# Substitutions in a minibinder against FutC1

The target is the Helicobacter alpha-(1,2)-fucosyltransferase FutC1, possibly a single domain of it.

Target sequence: MILAARNSVFVHIRRGDYVGIGCQLGIDYQKKALEYMAKRVPNMELFVFCEDLEFTQNLDLGYPFIDMTTRDKEEEAYWDMLLMQSCQHGIIANSTYSWWAAYLIKNPEKIIIGPKHWLFGHENILCKEWVKIESHFEVKSQKYNA

Starting binder: GESLEEKREKAGERLAKILDKVGLGLTEDVKEFLVDSLKKGGEYGKSAIYALMALFPPKLTSEKKRKKLVKAVKDEDADPEPAVDAIEEVLQ

Predicted starting complex, target first:
């Protein structure tokens, strides 16, 4: 029996307090990142991590995904970081939480995609080898239809 | 008393010394990012502690120790020193 290699990719979507202050990324960033990733990771298996289940239940990223979103959180945040780092590739939010998850991925061929625009000058914390994709904070009309 | 900002500064300085002694193969930029994140607190500090826990999972496999660390970082306004204490104990 031949076991196919897992081509797991996480996407972290930060909502929560970012929504209240307008720092959540627009979904166009995740769509551009997924387009880049899908061309390079054959048979991509996508896992979405977020803290807002109502948002992810209505989310269309243009690719099927397994929704890993949970509602009740402090210990689950630690376990979610372990789960994200167990993937082979990652698409991070403008959040140090998923930055660390991606950094800890041990796959030497990992593809990590991060937003080019962070929080007020934090762009340069993305690792040199990470792919930086243009990003903007979400405009209201794109919040749930992206 | 000592302000939360002063407590964070002290915890960050203490973490810097721990990371220098243990030599985890982390680059200086990553060590600095961990320390600065702990000093900043909030989500940055919580994420730094979770990352440190993930770097040493065999030492943190005890459910009791893991739950203490998670509880210590639960509140953004909490003193970070107990989390640093727990990380130091794991690294001995």
């Amino acid at each position: 029996m031949i076991l196919a290699a897992r081509n797991s990719v996480f996407v972290h979507i930060r909502r929560g307090d970012y929504v209240g202050i307008g720092c959540q990324l627009g979904i166009d960033y995740q769509k551009k990142a997924l387009e880049y990733m899908a061309k390079r990771v054959p048979n991509m298996e996508l896992f979405v991590f977020c803290e807002d289940l109502e948002f992810t239940q209505n989310l269309d990223l243009g690719y099927p995904f397994i929704d890993m979103t949970t509602r009740d959180k402090e210990e689950e945040a630690y376990w979610d970081m372990l789960l994200m780092q167990s993937c082979q590739h990652g698409i991070i939010a403008n959040s140090t939480y998923s930055w660390w998850a991606a950094y800890l991925i041990k796959n030497p061929e990992k593809i990590i995609i991060g937003p080019k625009h962070w929080l007020f000058g934090h762009e340069n914390i993305l690792c040199k080898e990470w792919v930086k994709i243009e990003s903007h904070f979400e405009v209201k009309s794109q919040k749930y239809n992206a | 008393g000592e302000s939360l900002e002063e407590k964070r500064e002290k915890a960050g300085e203490r973490l810097a010394k721990i990371l220098d002694k243990v030599g985890l193969g982390l680059t200086e930029d990553v060590k600095e990012f961990l320390v600065d994140s702990l000093k900043k607190g909030g989500e940055y500090g919580k994420s730094a502690i979770y990352a440190l826990m993930a770097l040493f999972p065999p030492k943190l496999t005890s459910e009791k120790k893991r739950k203490k660390l998670v509880k210590a970082v639960k509140d953004e306004d909490a003193d970070p020193e107990p989390a640093v204490d727990a990380i130091e104990e794991v690294l001995q």

All structures and binding outcomes here are computed predictions, and none comes from an experiment.

## F33W + V70T

Binder F33 rests against target W99, W100 and I125, and binder V70 against target E75. How does F33W + V70T compare with the starting design?

Predicted binding is greatly reduced, and the start remains the current lead. The candidate cannot be placed reliably on the target. Tryptophan may be too bulky for this aromatic patch, although the more polar threonine could also contribute.

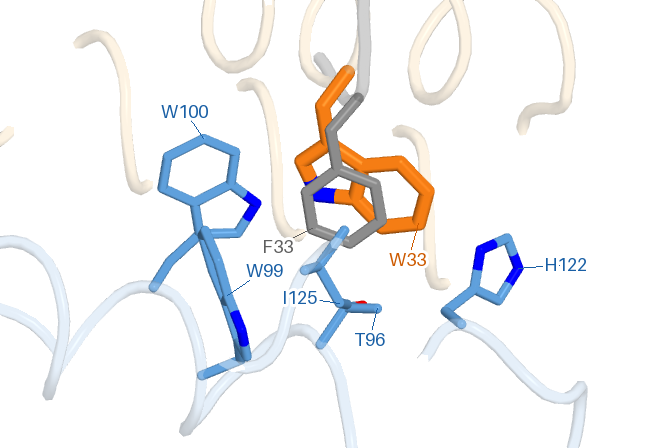
F33W is shown near target W99, W100 and I125, with the old side chain gray, the new one orange and target residues blue. In every panel, a dashed line is a polar contact in that particular model; the text counts only contacts that most of the models share.

## F33L + Y50L

Binder Y50 lies against target A77, Y78, M81 and Y97, while binder F33 covers target W99, W100 and I125. What happens when both rings become leucine?

Predicted binding is essentially unchanged, and neither substitution is kept. The leucines lose target I125 and M81 but hold the other partners. Elsewhere, binder A54 gains a backbone hydrogen bond to target Q85, and binder K67 meets target E75. Leucine probably preserves enough hydrophobic packing, with the new contacts perhaps offsetting the losses.

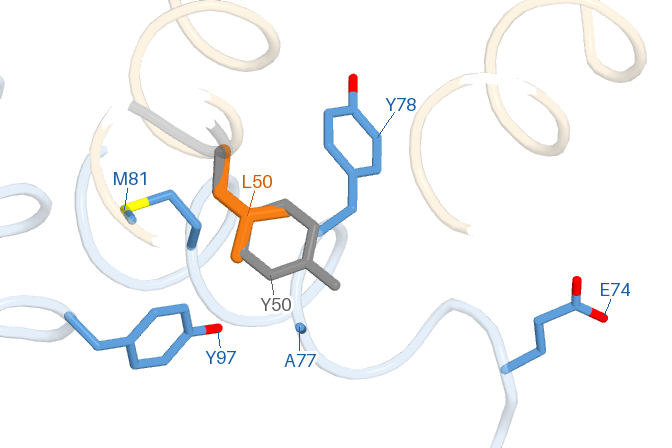
Y50L is shown with target A77, Y78, M81 and Y97.

## A48M + K74Y

Binder A48 only grazes target W100, as binder K74 does target E74. What follows from placing methionine and tyrosine there?

Predicted affinity falls sharply, and no dependable binding arrangement emerges. Position 48 may lack room for methionine, but its effect cannot be separated from that of K74Y.

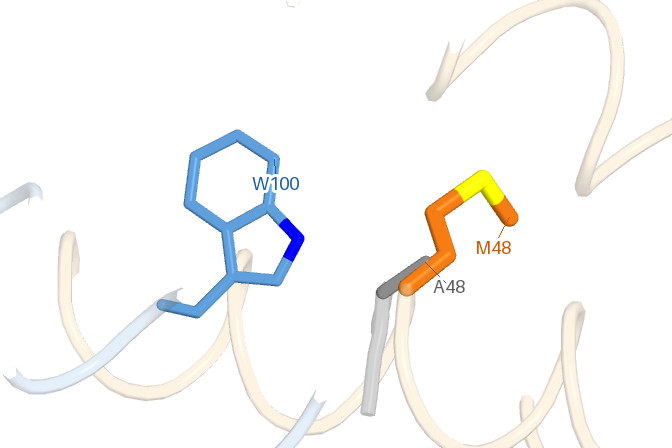
A48M is shown beside target W100.

## A48W + K74R

At the same light contacts with target W100 and E74, how does the binder respond to A48W + K74R?

The candidate underperforms badly in silico, with its position on the target uncertain. Since arginine preserves the positive charge, crowding by tryptophan is the likelier cause, though unproven.

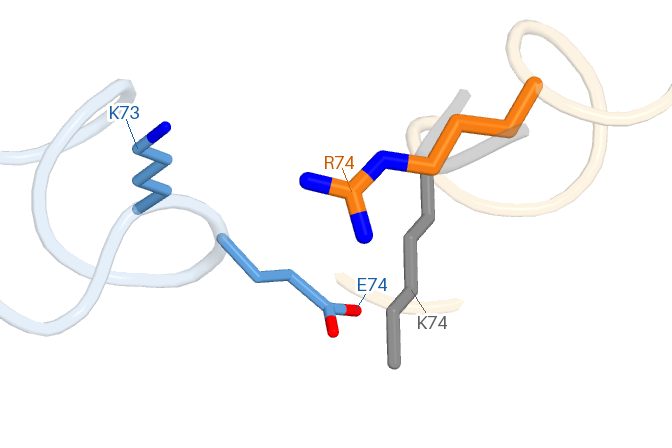
K74R is shown with target K73 and E74.

## K46P + M53E

In the binder's third helix, K46 forms a salt bridge with target E74, and M53 leans on target Y78. What does K46P + M53E do?

The pair is predicted to weaken binding severely and yields no trustworthy complex. Proline removes the positive charge and may distort the helix, while glutamate is probably a poor replacement for methionine against an aromatic ring.

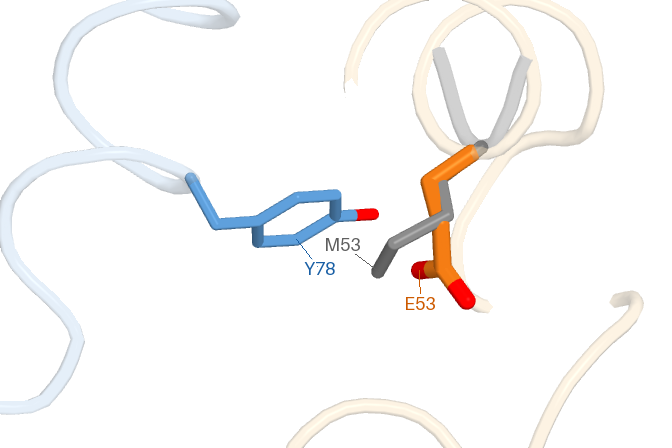
M53E is shown beside target Y78.

## V30F + A54W

Binder V30 sits against target W100 and Y103, and binder A54 skims target Y78, L82, Q85 and L104. How do aromatic side chains fare here?

They are expected to reduce affinity greatly. With no reliable placement to inspect, one can only infer that either ring, or both, may overfill the available space.

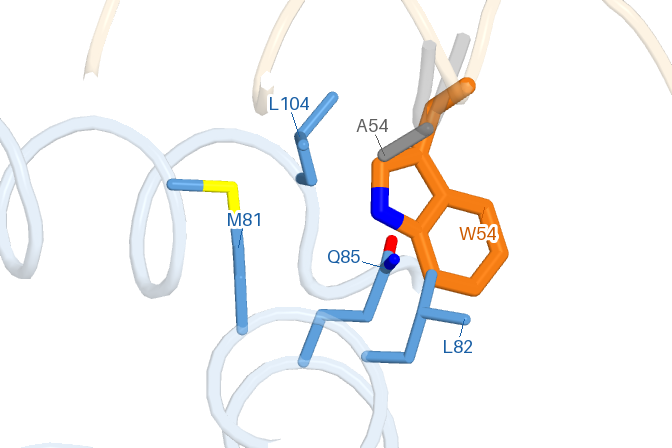
A54W, laid onto the earlier design's pose, is shown with target M81, L82, Q85 and L104.

## F33Y + K74E

F33Y adds a hydroxyl to the binder ring that meets target W99, W100 and I125, and K74E reverses a charge just within reach of target E74. What is the result?

Predicted binding is much reduced, and the docking is unresolved. Burying a hydroxyl could be costly, and the new glutamate could repel target E74.

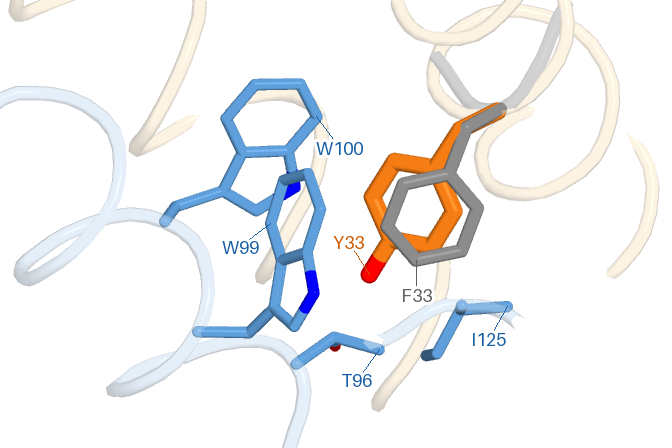
F33Y, laid onto the earlier design's pose, is shown with target W99, W100 and I125.

## E43M + Y44K

Binder E43 brushes target R14, T96 and Y97. Binder Y44 lies against target T96 and H122, hydrogen bonding to the histidine. Where does E43M + Y44K leave the design?

Predicted affinity falls steeply, without a credible bound structure. Losing the tyrosine's ring and hydrogen bond is a plausible cause, though the methionine may share responsibility.

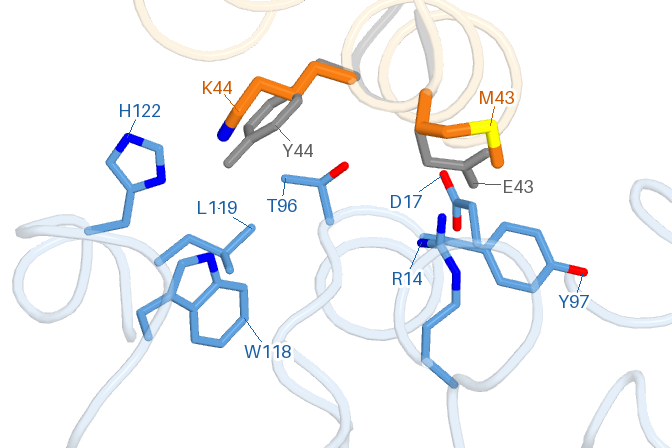
E43M + Y44K, laid onto the earlier design's pose, is shown with target R14, T96, Y97 and H122.

## L34S + S47P

Binder L34 contacts target W100. Binder S47 nestles against target T96 and Y97 and hydrogen bonds to the latter's backbone. How does L34S + S47P perform?

It underperforms heavily in silico and finds no convincing orientation. Serine at 34 offers less hydrophobic surface, while proline at 47 removes the hydroxyl and may bend the helix. Either could explain the result.

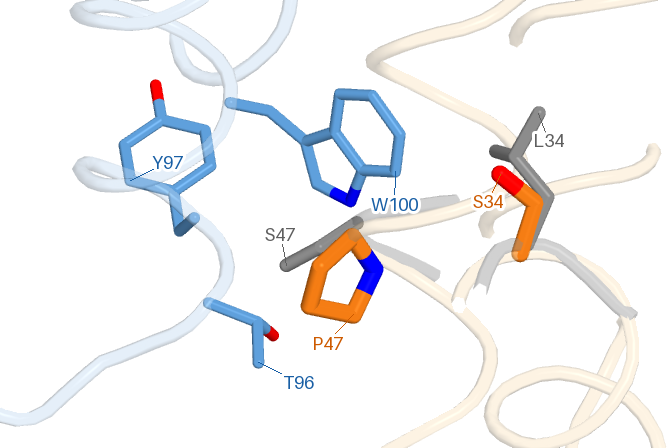
L34S + S47P, laid onto the earlier design's pose, is shown with target T96, Y97 and W100.

## F33Y + L55G

Binder L55 presses against target L104, and binder F33 against target W99, W100 and I125. What comes of F33Y + L55G?

The combination is predicted to weaken binding greatly. Binder Y33 loses target I125, and G55 only skims target Q85 and L104. Binder A54 gains target Y78 and L82, but binder Y50 loses target M81 and binder E43 approaches the like-charged target D17. Poorer packing, charge repulsion and a helix loosened by glycine may all contribute.

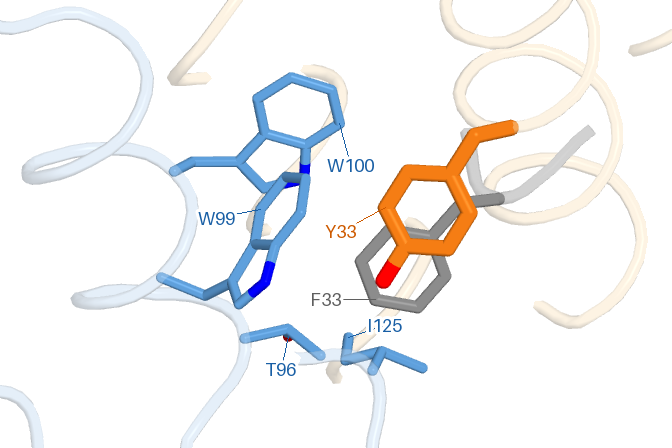
F33Y is shown with target T96, W99, W100 and I125.

## L34F + A51S

Binder L34 and A51 both touch target W100. What if the first becomes aromatic and the second polar?

Predicted affinity falls a long way, and the binder shifts. Its F34 reaches target T96, W99 and W100, while its S51, L24 and L26 touch W100, and L24 makes a backbone hydrogen bond to target Y103. However, binder V30 leaves target W100 and Y103, and binder F33 leaves target W99. The new contacts apparently cannot make up for the disturbed fit.

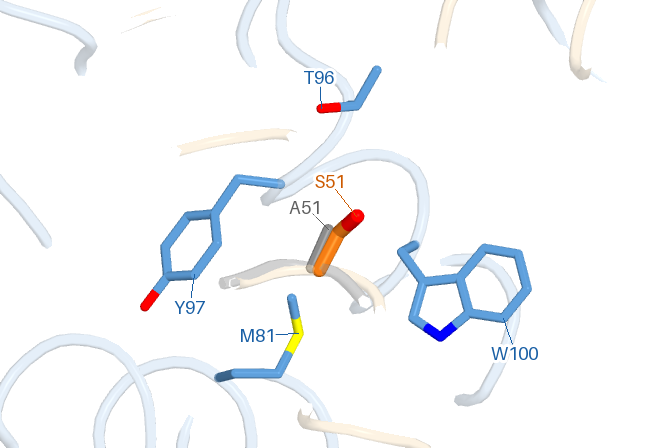
A51S is shown near target M81, Y97 and W100, with the old binder laid onto the new pose.

## S47Q + K67R

Binder S47 fits against target T96 and Y97, bonding to the Y97 backbone, while binder K67 scarcely reaches target E75. What is the effect of S47Q + K67R?

Predicted binding is strongly reduced. Binder Q47 keeps the serine's contacts and adds a hydrogen bond to target T96, and binder R67 forms a salt bridge with target E75. Binder E63 and V70 gain target W79 and Y78, respectively. These contacts do not explain the outcome, although binder Y50 losing target Y97 may signal crowding.

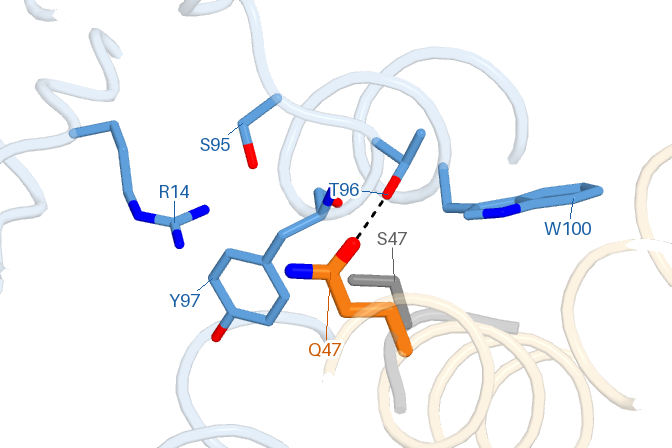
S47Q is shown with target S95, T96 and Y97.

## T27P + P58D

Binder T27 and P58 lie in loops, with no consistent target contact. How does T27P + P58D compare with the current lead?

Predicted binding is improved, and this candidate becomes the current lead. Binder P27 just grazes target Y103, and D58 has no persistent partner, so contacts explain little. Proline may stiffen one loop, or aspartate may suit the shape of the other.

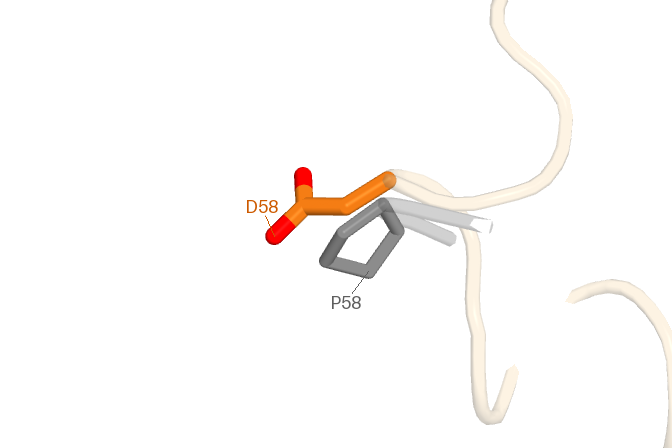
P58D is shown with no target residue close enough to draw.

## V30I + E43N

In the current lead, binder V30 meets target W100 and Y103, and binder E43 forms a salt bridge with target R14. What does V30I + E43N bring?

Predicted affinity rises, and both substitutions are carried forward. Binder I30 keeps the same aromatic partners, N43 trades the salt bridge for a hydrogen bond to target D17, and binder L60 gains target Y78. Isoleucine may fill its space more fully, and a neutral amide may suit the acidic D17 better than glutamate does. Neither substitution can be credited alone.

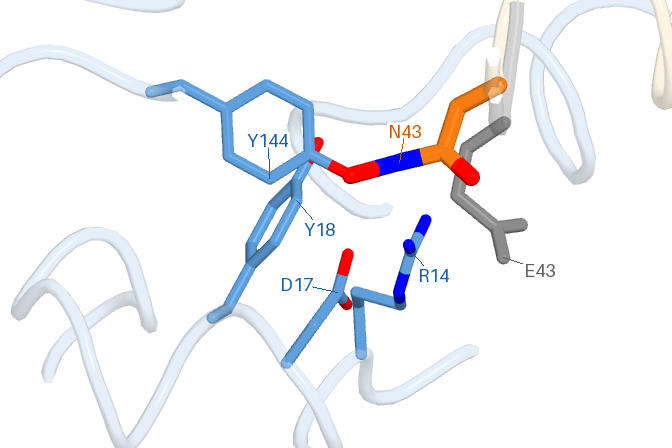
E43N is shown with target R14, D17 and Y18.

## K40I + P57K

Binder K40 has no lasting target contact, and binder P57, in a loop, lightly touches target Y78 and L82. How does K40I + P57K fare?

Predicted binding is about unchanged, so the current lead stays. Binder I40 finds no regular partner, and K57 only brushes target Y78, L82 and Q85. Binder S47 loses the hydrogen bond it makes to target T96 in the current lead. Both substituted positions seem peripheral.

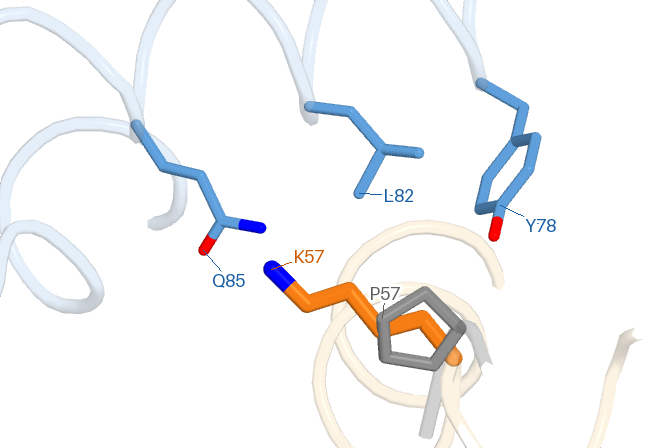
P57K is shown with target Y78, L82 and Q85.

## I30V + A48P

Binder I30 lies against target W100 and Y103, and binder A48 is at the edge of W100. What happens with valine restored at 30 and proline at 48?

The pair is expected to reduce affinity substantially. Binder V30 now only skims its partners, and P48 has no stable contact. Binder N43 loses its bond to target D17, and binder S47 loses both packing and bonding to target Y97. Because valine packs well in earlier leads, distortion of the third helix by proline is the likelier cause.

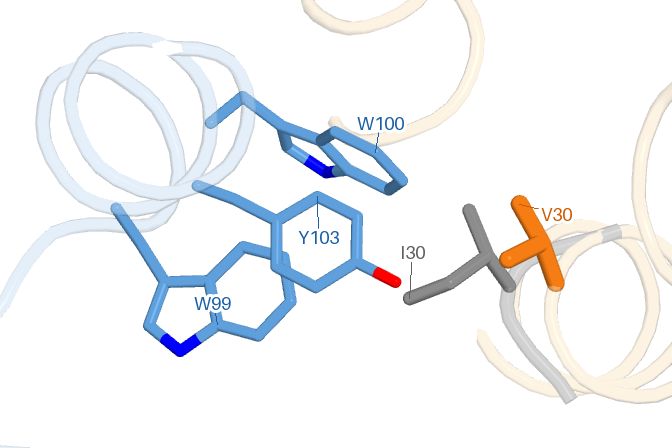
I30V is shown with target W99, W100 and Y103.

## S47D + A51E

Binder S47 sits against target T96 and Y97, hydrogen bonding to T96 and the Y97 backbone, and binder A51 touches target W100. How do acidic side chains perform here?

The candidate underperforms the current lead by a wide margin in silico, and its placement is unreliable. Burying carboxylates against this largely uncharged surface probably costs too much, and their extra bulk may also interfere.

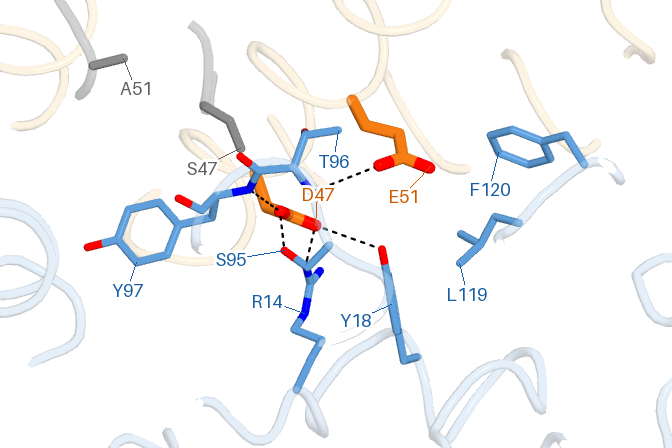
S47D + A51E is shown with target R14, S95, T96 and Y97.

## T27P + V30I + E43N + P58D

The best design overall carries T27P + V30I + E43N + P58D. It far outperforms the start in silico, and its interface is predicted with confidence.

Final binder: GESLEEKREKAGERLAKILDKVGLGLPEDIKEFLVDSLKKGGNYGKSAIYALMALFPDKLTSEKKRKKLVKAVKDEDADPEPAVDAIEEVLQ

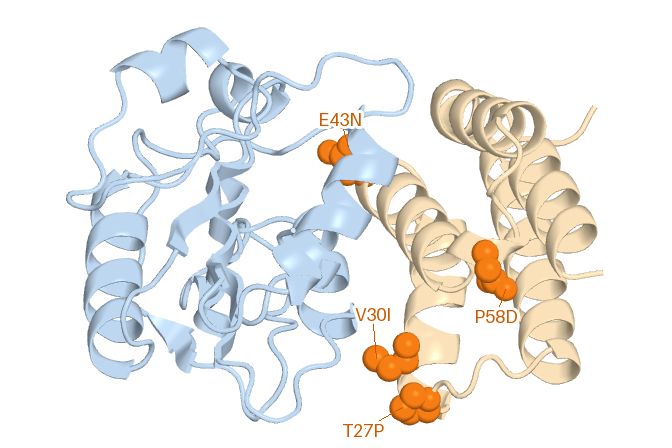
The final complex is shown with the target pale blue, the binder pale orange and the side chains of T27P + V30I + E43N + P58D as orange spheres.

The predictions favor closely fitted hydrophobic side chains around target W99, W100, Y103 and L104, supplied by binder I30, F33, L34, A51 and L55. Binder Y50, M53, A54 and L60 cover the neighboring surface at target Y78 and M81. Leucines at 33 and 50 are tolerated together, so hydrophobic fit seems to matter more there than a ring.

They also favor precisely placed polar groups: an amide at binder 43 for target D17, tyrosine at 44 for target H122, a small serine at 47 for target T96 and the Y97 backbone, and arginine at 66 for target E75. In the binder's loops, P27 and D58 are favored as a pair despite making little contact.

The predictions disfavor candidates with proline or glycine substitutions in the binder's third helix, large side chains at 47, 48 or 54, new rings at 30 or 34, tryptophan or tyrosine at 33, or acids at 47, 51 or 53. Each warning comes from paired substitutions, so individual blame is uncertain. Overall, predicted binding depends more on preserving the snug fit around target Y97 and W100 than on adding contacts.